Engineer: How does an antibody grip a site where small, mostly uncharged residues lie among acids and lysines? The target is an alpha-L-fucosidase C-terminal domain-containing protein from the PVC group.

Target: MGGRPIRSLVNENLAPYCQEDIRFTVKEGNLYAFVLARPTKDIVIKTLATGGLYEDEIARVSMLGSDERIEWNRSAAGLAIKLPQTLPGQRVVGFEIPAQ

Starting antibody Fv: VH: DVQLQESGPSLVKPSQTLSLTCSVTGDTLSFFVWSWIRKFPGNRLEYMGYVLINDDTEYNPSLKSRISITRDTSKNQYYLDLNSVTTEDTATYYCANEDLDYWGQGTLVTVSA VL: DIVLTQSPATLSVTPGNSVSLSCRASQSVRSYLHWYQQKSHESPRLLIKAASTRVSGIPSRFSGSGSGTDFTLSINSVETEDFGMYFCQQSKRAILTFGGGTKLEIK

The two are predicted to dock like this:
Amino acid sequence: MGGRPIRSLVNENLAPYCQEDIRFTVKEGNLYAFVLARPTKDIVIKTLATGGLYEDEIARVSMLGSDERIEWNRSAAGLAIKLPQTLPGQRVVGFEIPAQ
Amino acid sequence: DVQLQESGPSLVKPSQTLSLTCSVTGDTLSFFVWSWIRKFPGNRLEYMGYVLINDDTEYNPSLKSRISITRDTSKNQYYLDLNSVTTEDTATYYCANEDLDYWGQGTLVTVSA
Amino acid sequence: DIVLTQSPATLSVTPGNSVSLSCRASQSVRSYLHWYQQKSHESPRLLIKAASTRVSGIPSRFSGSGSGTDFTLSINSVETEDFGMYFCQQSKRAILTFGGGTKLEIK
Repeated sequence: MGGRPIRSLVNENLAPYCQEDIRFTVKEGNLYAFVLARPTKDIVIKTLATGGLYEDEIARVSMLGSDERIEWNRSAAGLAIKLPQTLPGQRVVGFEIPAQ
Repeated sequence: DVQLQESGPSLVKPSQTLSLTCSVTGDTLSFFVWSWIRKFPGNRLEYMGYVLINDDTEYNPSLKSRISITRDTSKNQYYLDLNSVTTEDTATYYCANEDLDYWGQGTLVTVSA
Repeated sequence: DIVLTQSPATLSVTPGNSVSLSCRASQSVRSYLHWYQQKSHESPRLLIKAASTRVSGIPSRFSGSGSGTDFTLSINSVETEDFGMYFCQQSKRAILTFGGGTKLEIK
């Protein structure tokens, strides 16, 4: 955004992201889930429910940029993550789900 | 030690709203999903629905929007409201956690004129 | 909706003998099938999770097997405390469903 403030380039008619907006990537077999807006409440990732399209077992969930232990549970309702006490960064929060 | 206990009226008249409370004691931070289940006379179990830690809900379609499940985290309680009850809603009502491995003791609710 | 069909509806057994209880799902639930016991005037008690994993504290005479659509709960050498209702339950889909139950009673 060559030298101009990002704010002046934003189309204000675009809907902003909310914490229910999740983007997934896979790198070196690990799953990454990015919450595209800084969460203010507990997170549920419904696409990672048991019995859904993500068939691998989830044994560990960690937050990128933090050593905080993440409290989580996976059920038919989704992958539930309790809001971490300290969030790194300003906007996007990432979770790492290692391959089994 | 986690315990769940249902409370509310044991007798409700047809067309009224059945309202129940589940109180959770012990390690209340361990729960992620807050469920209601009922058992009819004749031993049929029905999963009624749930509320999640983000307050999202999912309800059994058989209850046709008569159901509401809510929670109050400051009281460690969650609630069942079932509107427009009939005698067919007579059952023992249970609250339970996400894996259905912790259940309350159950409360019998009779719907009768 | 995933329908779970349990058979038989009632199973009469002499203590000391072994039994098998059947649960069949209308579509695959993979391993997301669980077994409960409910005695009179008690809440359901989880016995087996994920088709075959015995819950801590459950006697070894209980075992579960199967995957996909066909599941079995086996009780070796039934004891008098085992009489009551047995339910299967699926957690493949978010609205959980239960089987109709099998009543285990003394012959």

Analyst: It has to fit the small residues closely while respecting the charges around them. Every structure and outcome here is a model's prediction, not a measurement. Numbering runs sequentially along each chain.

Engineer: How would heavy Val33→Pro, in CDR-H1, change engagement with the target?

Analyst: It greatly weakens predicted engagement. Valine only grazes target Ser75, yet proline leaves no reliable pose, perhaps because it distorts the backbone beside heavy Phe32, a major contact.

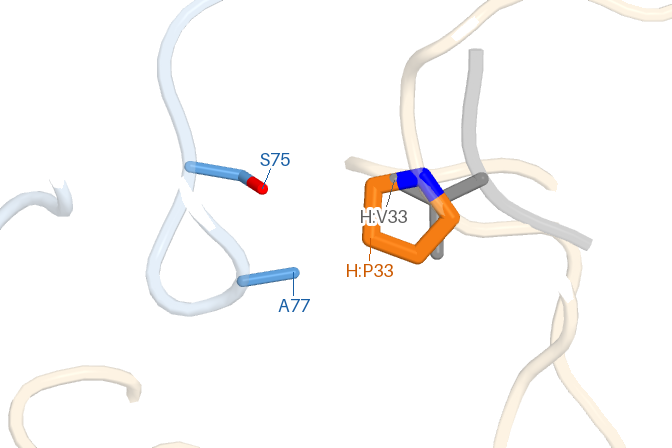
Heavy Val33→Pro, overlaid on the earlier pose near target Ser75 and Ala77, with the old side chain gray, the new orange and target residues blue. Throughout, dashed lines are the polar contacts of just the one model drawn; the discussion ignores those that don't recur across predictions.

Engineer: Does light Ser91→Ile, in CDR-L3, make the association less stable?

Analyst: Yes, far less stable in the model. Serine brushes target Thr50 and Ala76; with isoleucine, no convincing complex emerges. A branched, bulkier group may not fit.

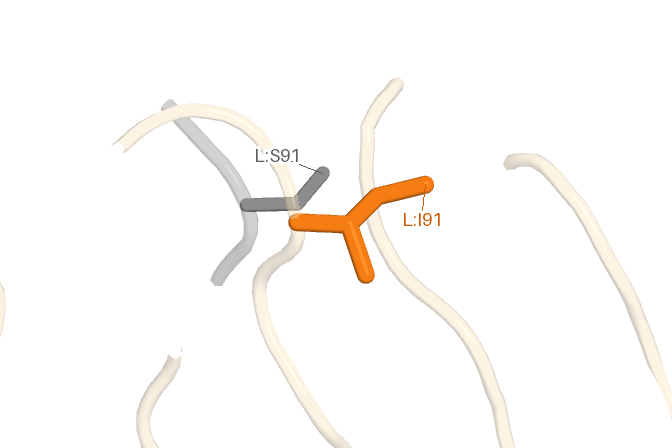
Light Ser91→Ile, with no target residue close enough to draw.

Engineer: Does heavy Glu98→Met, in CDR-H3, improve binding, or is it a liability?

Analyst: It improves predicted binding and becomes the current lead. Glutamate rests against target Asn73, whereas methionine lies along target Ser75, Ala76 and Ala77. An uncharged, flexible chain plausibly suits that patch better.

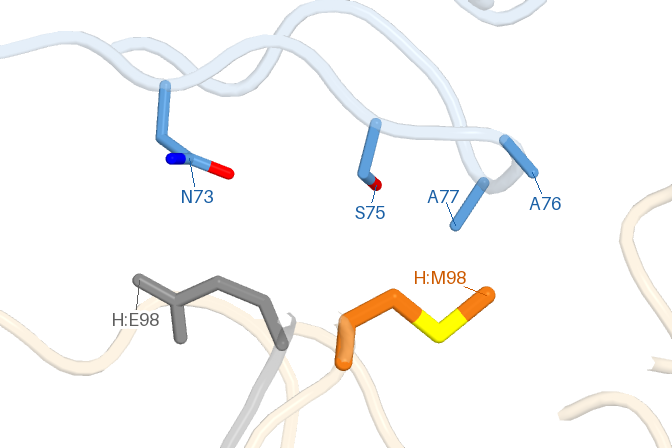
Heavy Glu98→Met beside target Asn73, Ser75, Ala76 and Ala77.

Engineer: Is heavy Met98→Asn worse at binding than the current lead?

Analyst: No, it is predicted to be about equivalent, and methionine stays. Asparagine trades the alanine patch for target Asn73, so shedding glutamate's charge may matter more than methionine's particular contacts.

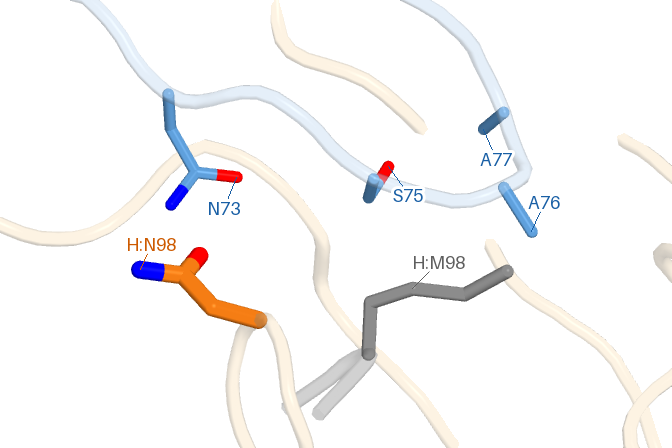
Heavy Met98→Asn beside target Asn73, Ser75, Ala76 and Ala77.

Engineer: What does heavy Met98→Ser do to engagement?

Analyst: It weakens modelled engagement. Serine gives up methionine's contacts and scarcely reaches target Asn73, while light Lys92 loses a hydrogen bond to the target's Gly51 backbone. Apparently this position needs some size as well as neutrality.

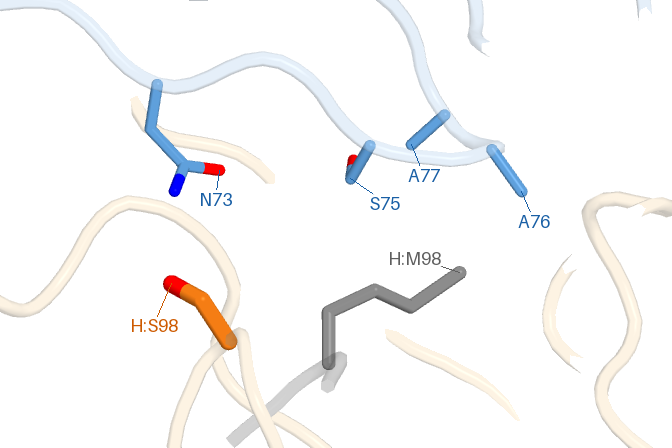
Heavy Met98→Ser beside target Asn73, Ser75, Ala76 and Ala77.

Engineer: Does heavy Leu29→Gly + heavy Glu58→Asp destabilize the association?

Analyst: No, the predicted association becomes more stable, and this candidate becomes the current lead. In CDR-H1, heavy residue 29 keeps its backbone hydrogen bond to target Lys82. In CDR-H2, neither acid at heavy 58 makes a lasting target contact. The contacts don't explain the gain, and neither swap can be credited alone.

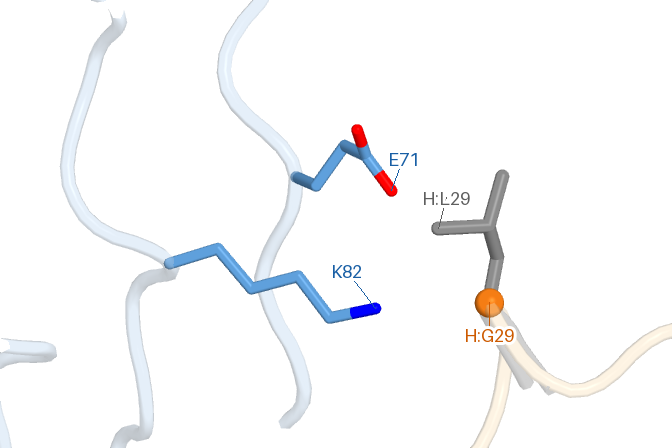
Heavy Leu29→Gly near target Glu71 and Lys82.

Engineer: Is heavy Ile53→Asp, in CDR-H2, a help or a liability?

Analyst: A severe predicted liability. Isoleucine sits against target Asp42, Ala80 and Lys82; aspartate yields no dependable pose. Repulsion from target Asp42 may outweigh any attraction to the lysine.

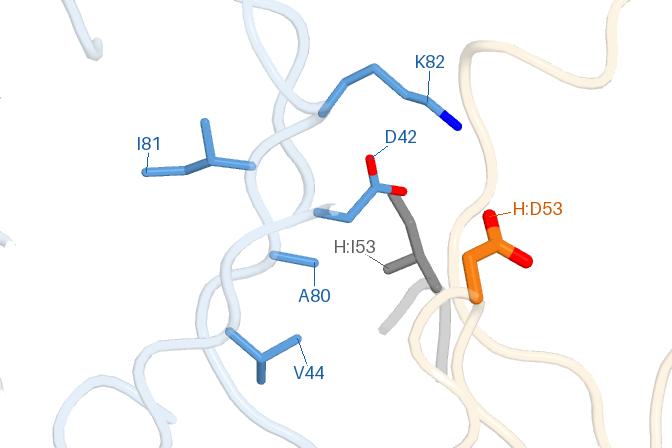
Heavy Ile53→Asp with target Asp42, Val44, Ala80, Ile81 and Lys82.

Engineer: Does heavy Met98→Pro bind worse than the current lead?

Analyst: Yes, far worse by prediction. Proline holds none of methionine's contacts, and light Arg30, Tyr32 and Lys92 lose hydrogen bonds to the target backbone at Gly51 and Gly52. A constrained CDR-H3 may shift how both chains sit.

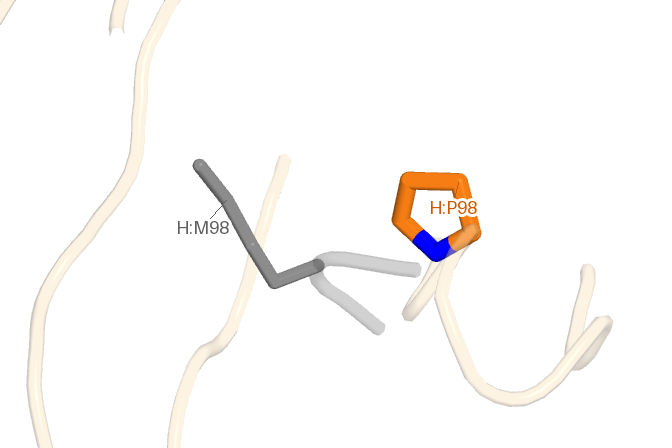
Heavy Met98→Pro, with the old binder overlaid on the new pose and no target residue close enough to draw.

Engineer: How does heavy Phe31→Tyr, in CDR-H1, affect engagement?

Analyst: Computed engagement weakens. Either ring only skims target Lys82, and heavy Ile53 even gains contact with target Ile81. The contacts leave the hydroxyl's cost unexplained.

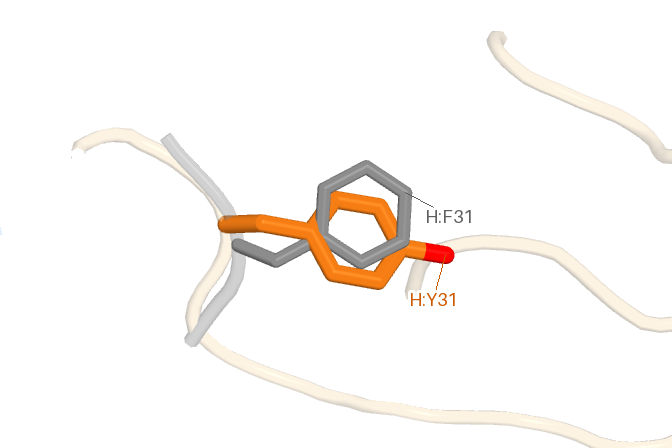
Heavy Phe31→Tyr, with no target residue close enough to draw.

Engineer: Is the association less stable with light Tyr32→Val, in CDR-L1?

Analyst: Yes, predicted stability falls. Tyrosine covers target Thr50 and Gly51 and hydrogen-bonds to that glycine's backbone. Valine keeps neither interaction, probably because it is short and lacks a polar group.

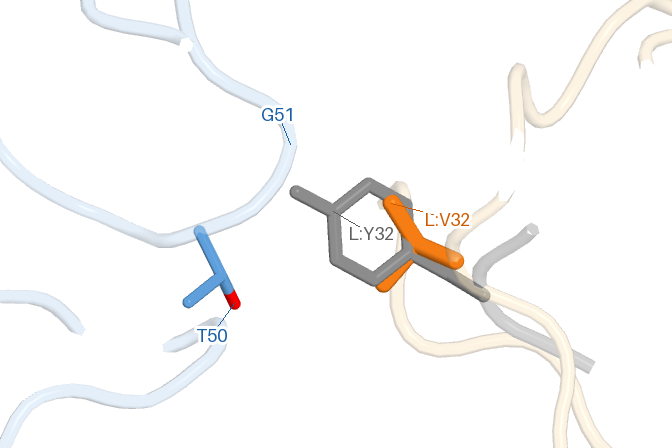
Light Tyr32→Val beside target Thr50 and Gly51.

Engineer: Does heavy Asp99→Gly, in CDR-H3, help or hurt binding?

Analyst: It hurts predicted binding badly. Aspartate makes only glancing contact with target Ser75, yet glycine leaves the pose uncertain. The aspartate may support the loop's shape.

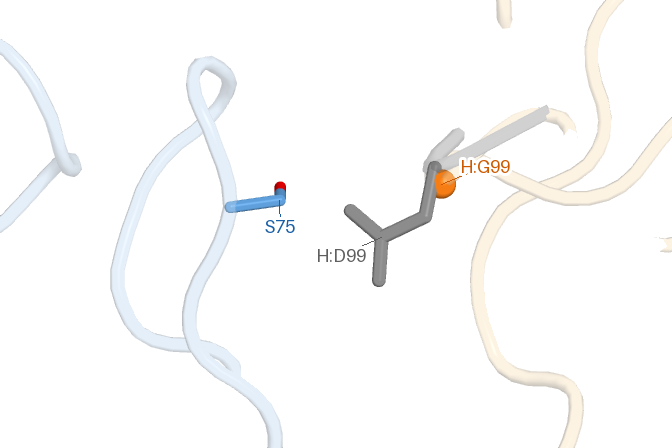
Heavy Asp99→Gly, overlaid on the earlier pose near target Ser75.

Engineer: Is heavy Tyr50→Arg + heavy Asp99→Asn worse than the current lead?

Analyst: Yes, it is expected to bind far worse. In the current lead, that CDR-H2 tyrosine leans on target Ala77 and the aspartate brushes target Ser75; the candidate has no trustworthy pose. Both swaps shift the charge toward positive, but either could be responsible.

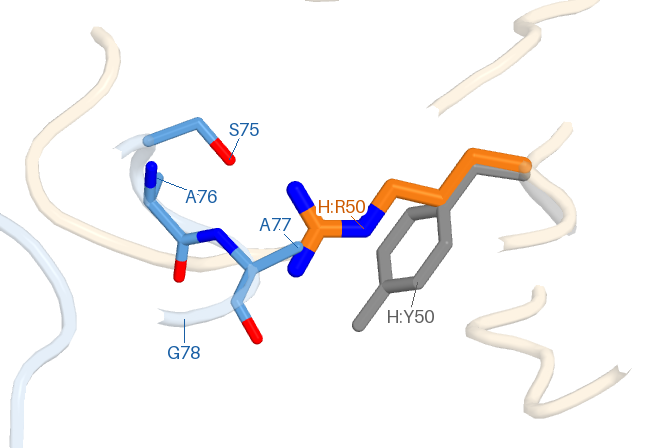
Heavy Tyr50→Arg, overlaid on the earlier pose near target Ser75, Ala76, Ala77 and Gly78.

Engineer: How would light Arg30→Asp, in CDR-L1, alter engagement?

Analyst: It weakens predicted engagement. Arginine lies against target Glu55 and hydrogen-bonds to the target's Gly52 backbone. Aspartate keeps neither contact and may be repelled by the glutamate.

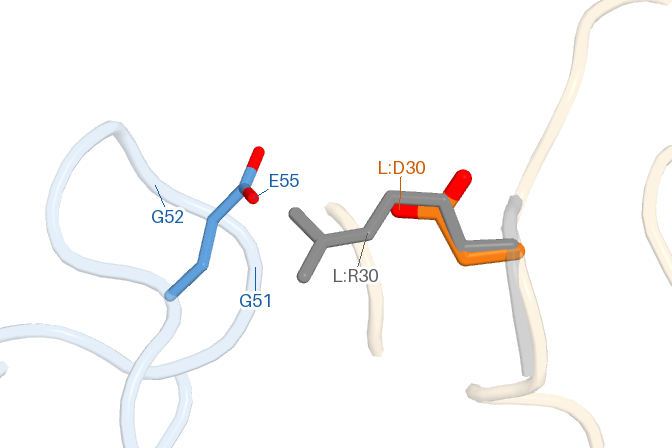
Light Arg30→Asp near target Gly51, Gly52 and Glu55.

Engineer: Does heavy Tyr50→His make the association less stable?

Analyst: No, it becomes far more stable in the model, making this the current lead. Histidine keeps the contact with target Ala77. Heavy Asp58, introduced earlier, gains a salt bridge to target Lys46, while light Ala94 loses contact with target Ala76. The smaller ring may let CDR-H2 settle where that charge pair can form.

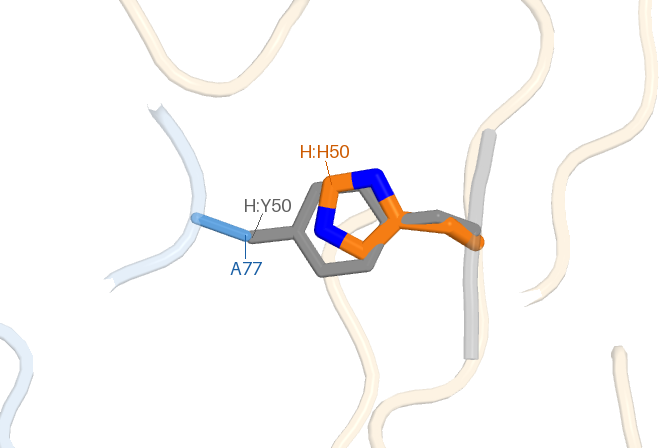
Heavy Tyr50→His beside target Ala77.

Engineer: Is heavy Ile53→Thr an improvement or a liability?

Analyst: Neither; it is predicted to be roughly neutral, so isoleucine stays. Threonine drops the contact with target Lys82 but still touches target Asp42, now with a hydrogen bond. Given aspartate's result, this position seems to accept polarity but not negative charge.

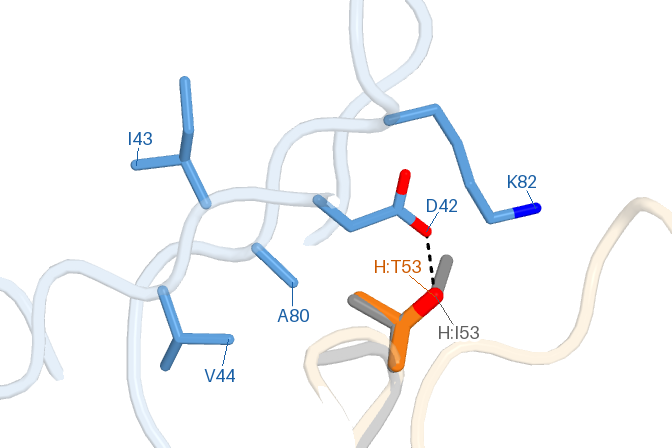
Heavy Ile53→Thr with target Asp42, Ile43, Val44, Ala80 and Lys82.

Engineer: Is light Arg30→Ala worse at binding than the current lead?

Analyst: No, predicted binding is about equivalent, and arginine stays. Alanine loses the salt bridge to target Glu55 at no clear cost. That suggests aspartate's penalty comes from its negative charge, though that swap is made on an earlier lead.

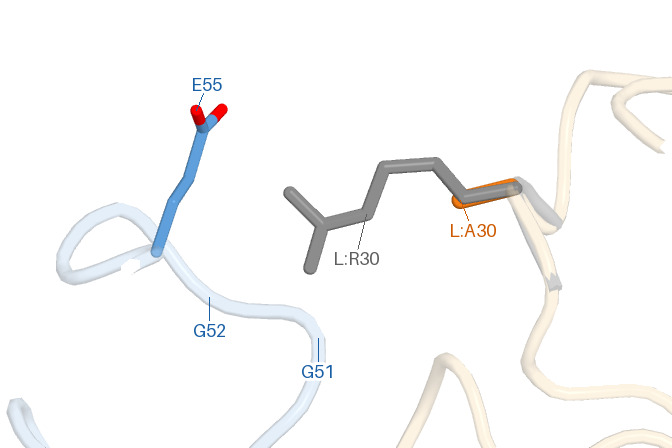
Light Arg30→Ala near target Gly51, Gly52 and Glu55.

Engineer: How would light Ser91→Lys change engagement?

Analyst: It weakens modelled engagement. Like serine, lysine only grazes target Thr50 and Ala76, and heavy Met98 loses contact with target Ser75. Together with isoleucine's result, this suggests limited room.

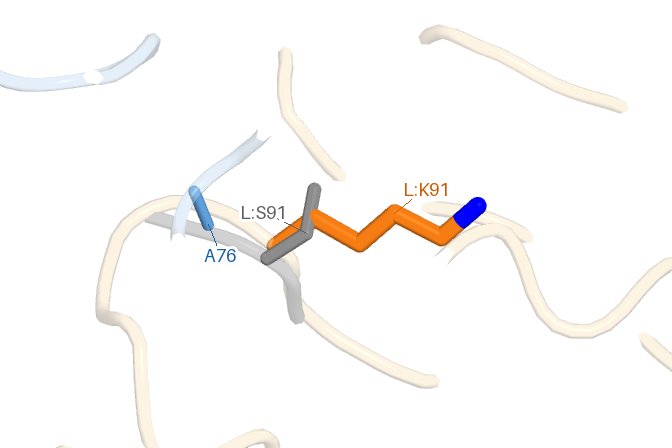
Light Ser91→Lys near target Ala76.

Engineer: Which design comes out best overall?

Analyst: The one carrying heavy Leu29→Gly + Tyr50→His + Glu58→Asp + Glu98→Met, with the light chain unchanged. It is predicted to bind far better than the start, with a confidently modelled interface.

Final sequences: VH: DVQLQESGPSLVKPSQTLSLTCSVTGDTGSFFVWSWIRKFPGNRLEYMGHVLINDDTDYNPSLKSRISITRDTSKNQYYLDLNSVTTEDTATYYCANMDLDYWGQGTLVTVSA VL: DIVLTQSPATLSVTPGNSVSLSCRASQSVRSYLHWYQQKSHESPRLLIKAASTRVSGIPSRFSGSGSGTDFTLSINSVETEDFGMYFCQQSKRAILTFGGGTKLEIK

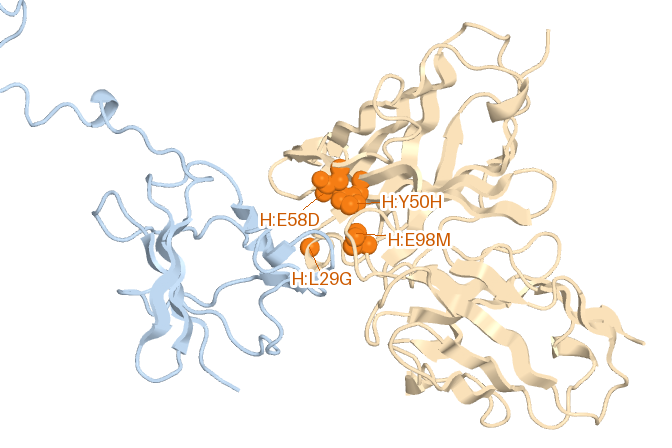
The final complex, with the target pale blue, the binder pale orange and side chains that differ from the start as orange spheres.

Engineer: So what does this target want from a binder?

Analyst: The predictions favor uncharged side chains around the target's Ser75 to Ala77 loop: histidine at heavy 50, and methionine or asparagine at heavy 98. Target Lys46 pairs with heavy Asp56 and Asp58, while target Asp42 accepts isoleucine or threonine at heavy 53. Light Tyr32 and Lys92 hold the target's Gly51 region, and the tyrosine is worth keeping.

Heavy Phe32 spans target Glu71, Trp72, Asn73, Ala80 and Lys82, and heavy Leu52 and Asn54 cover target Val44, though no swap probes those three positions.

The predictions disfavor aspartate at heavy 53 or light 30, where it faces target acids, as well as proline at heavy 33 or 98, serine at heavy 98 and bulk at light 91. They also favor keeping heavy Phe31 and Asp99: a residue that hardly meets the target can still matter.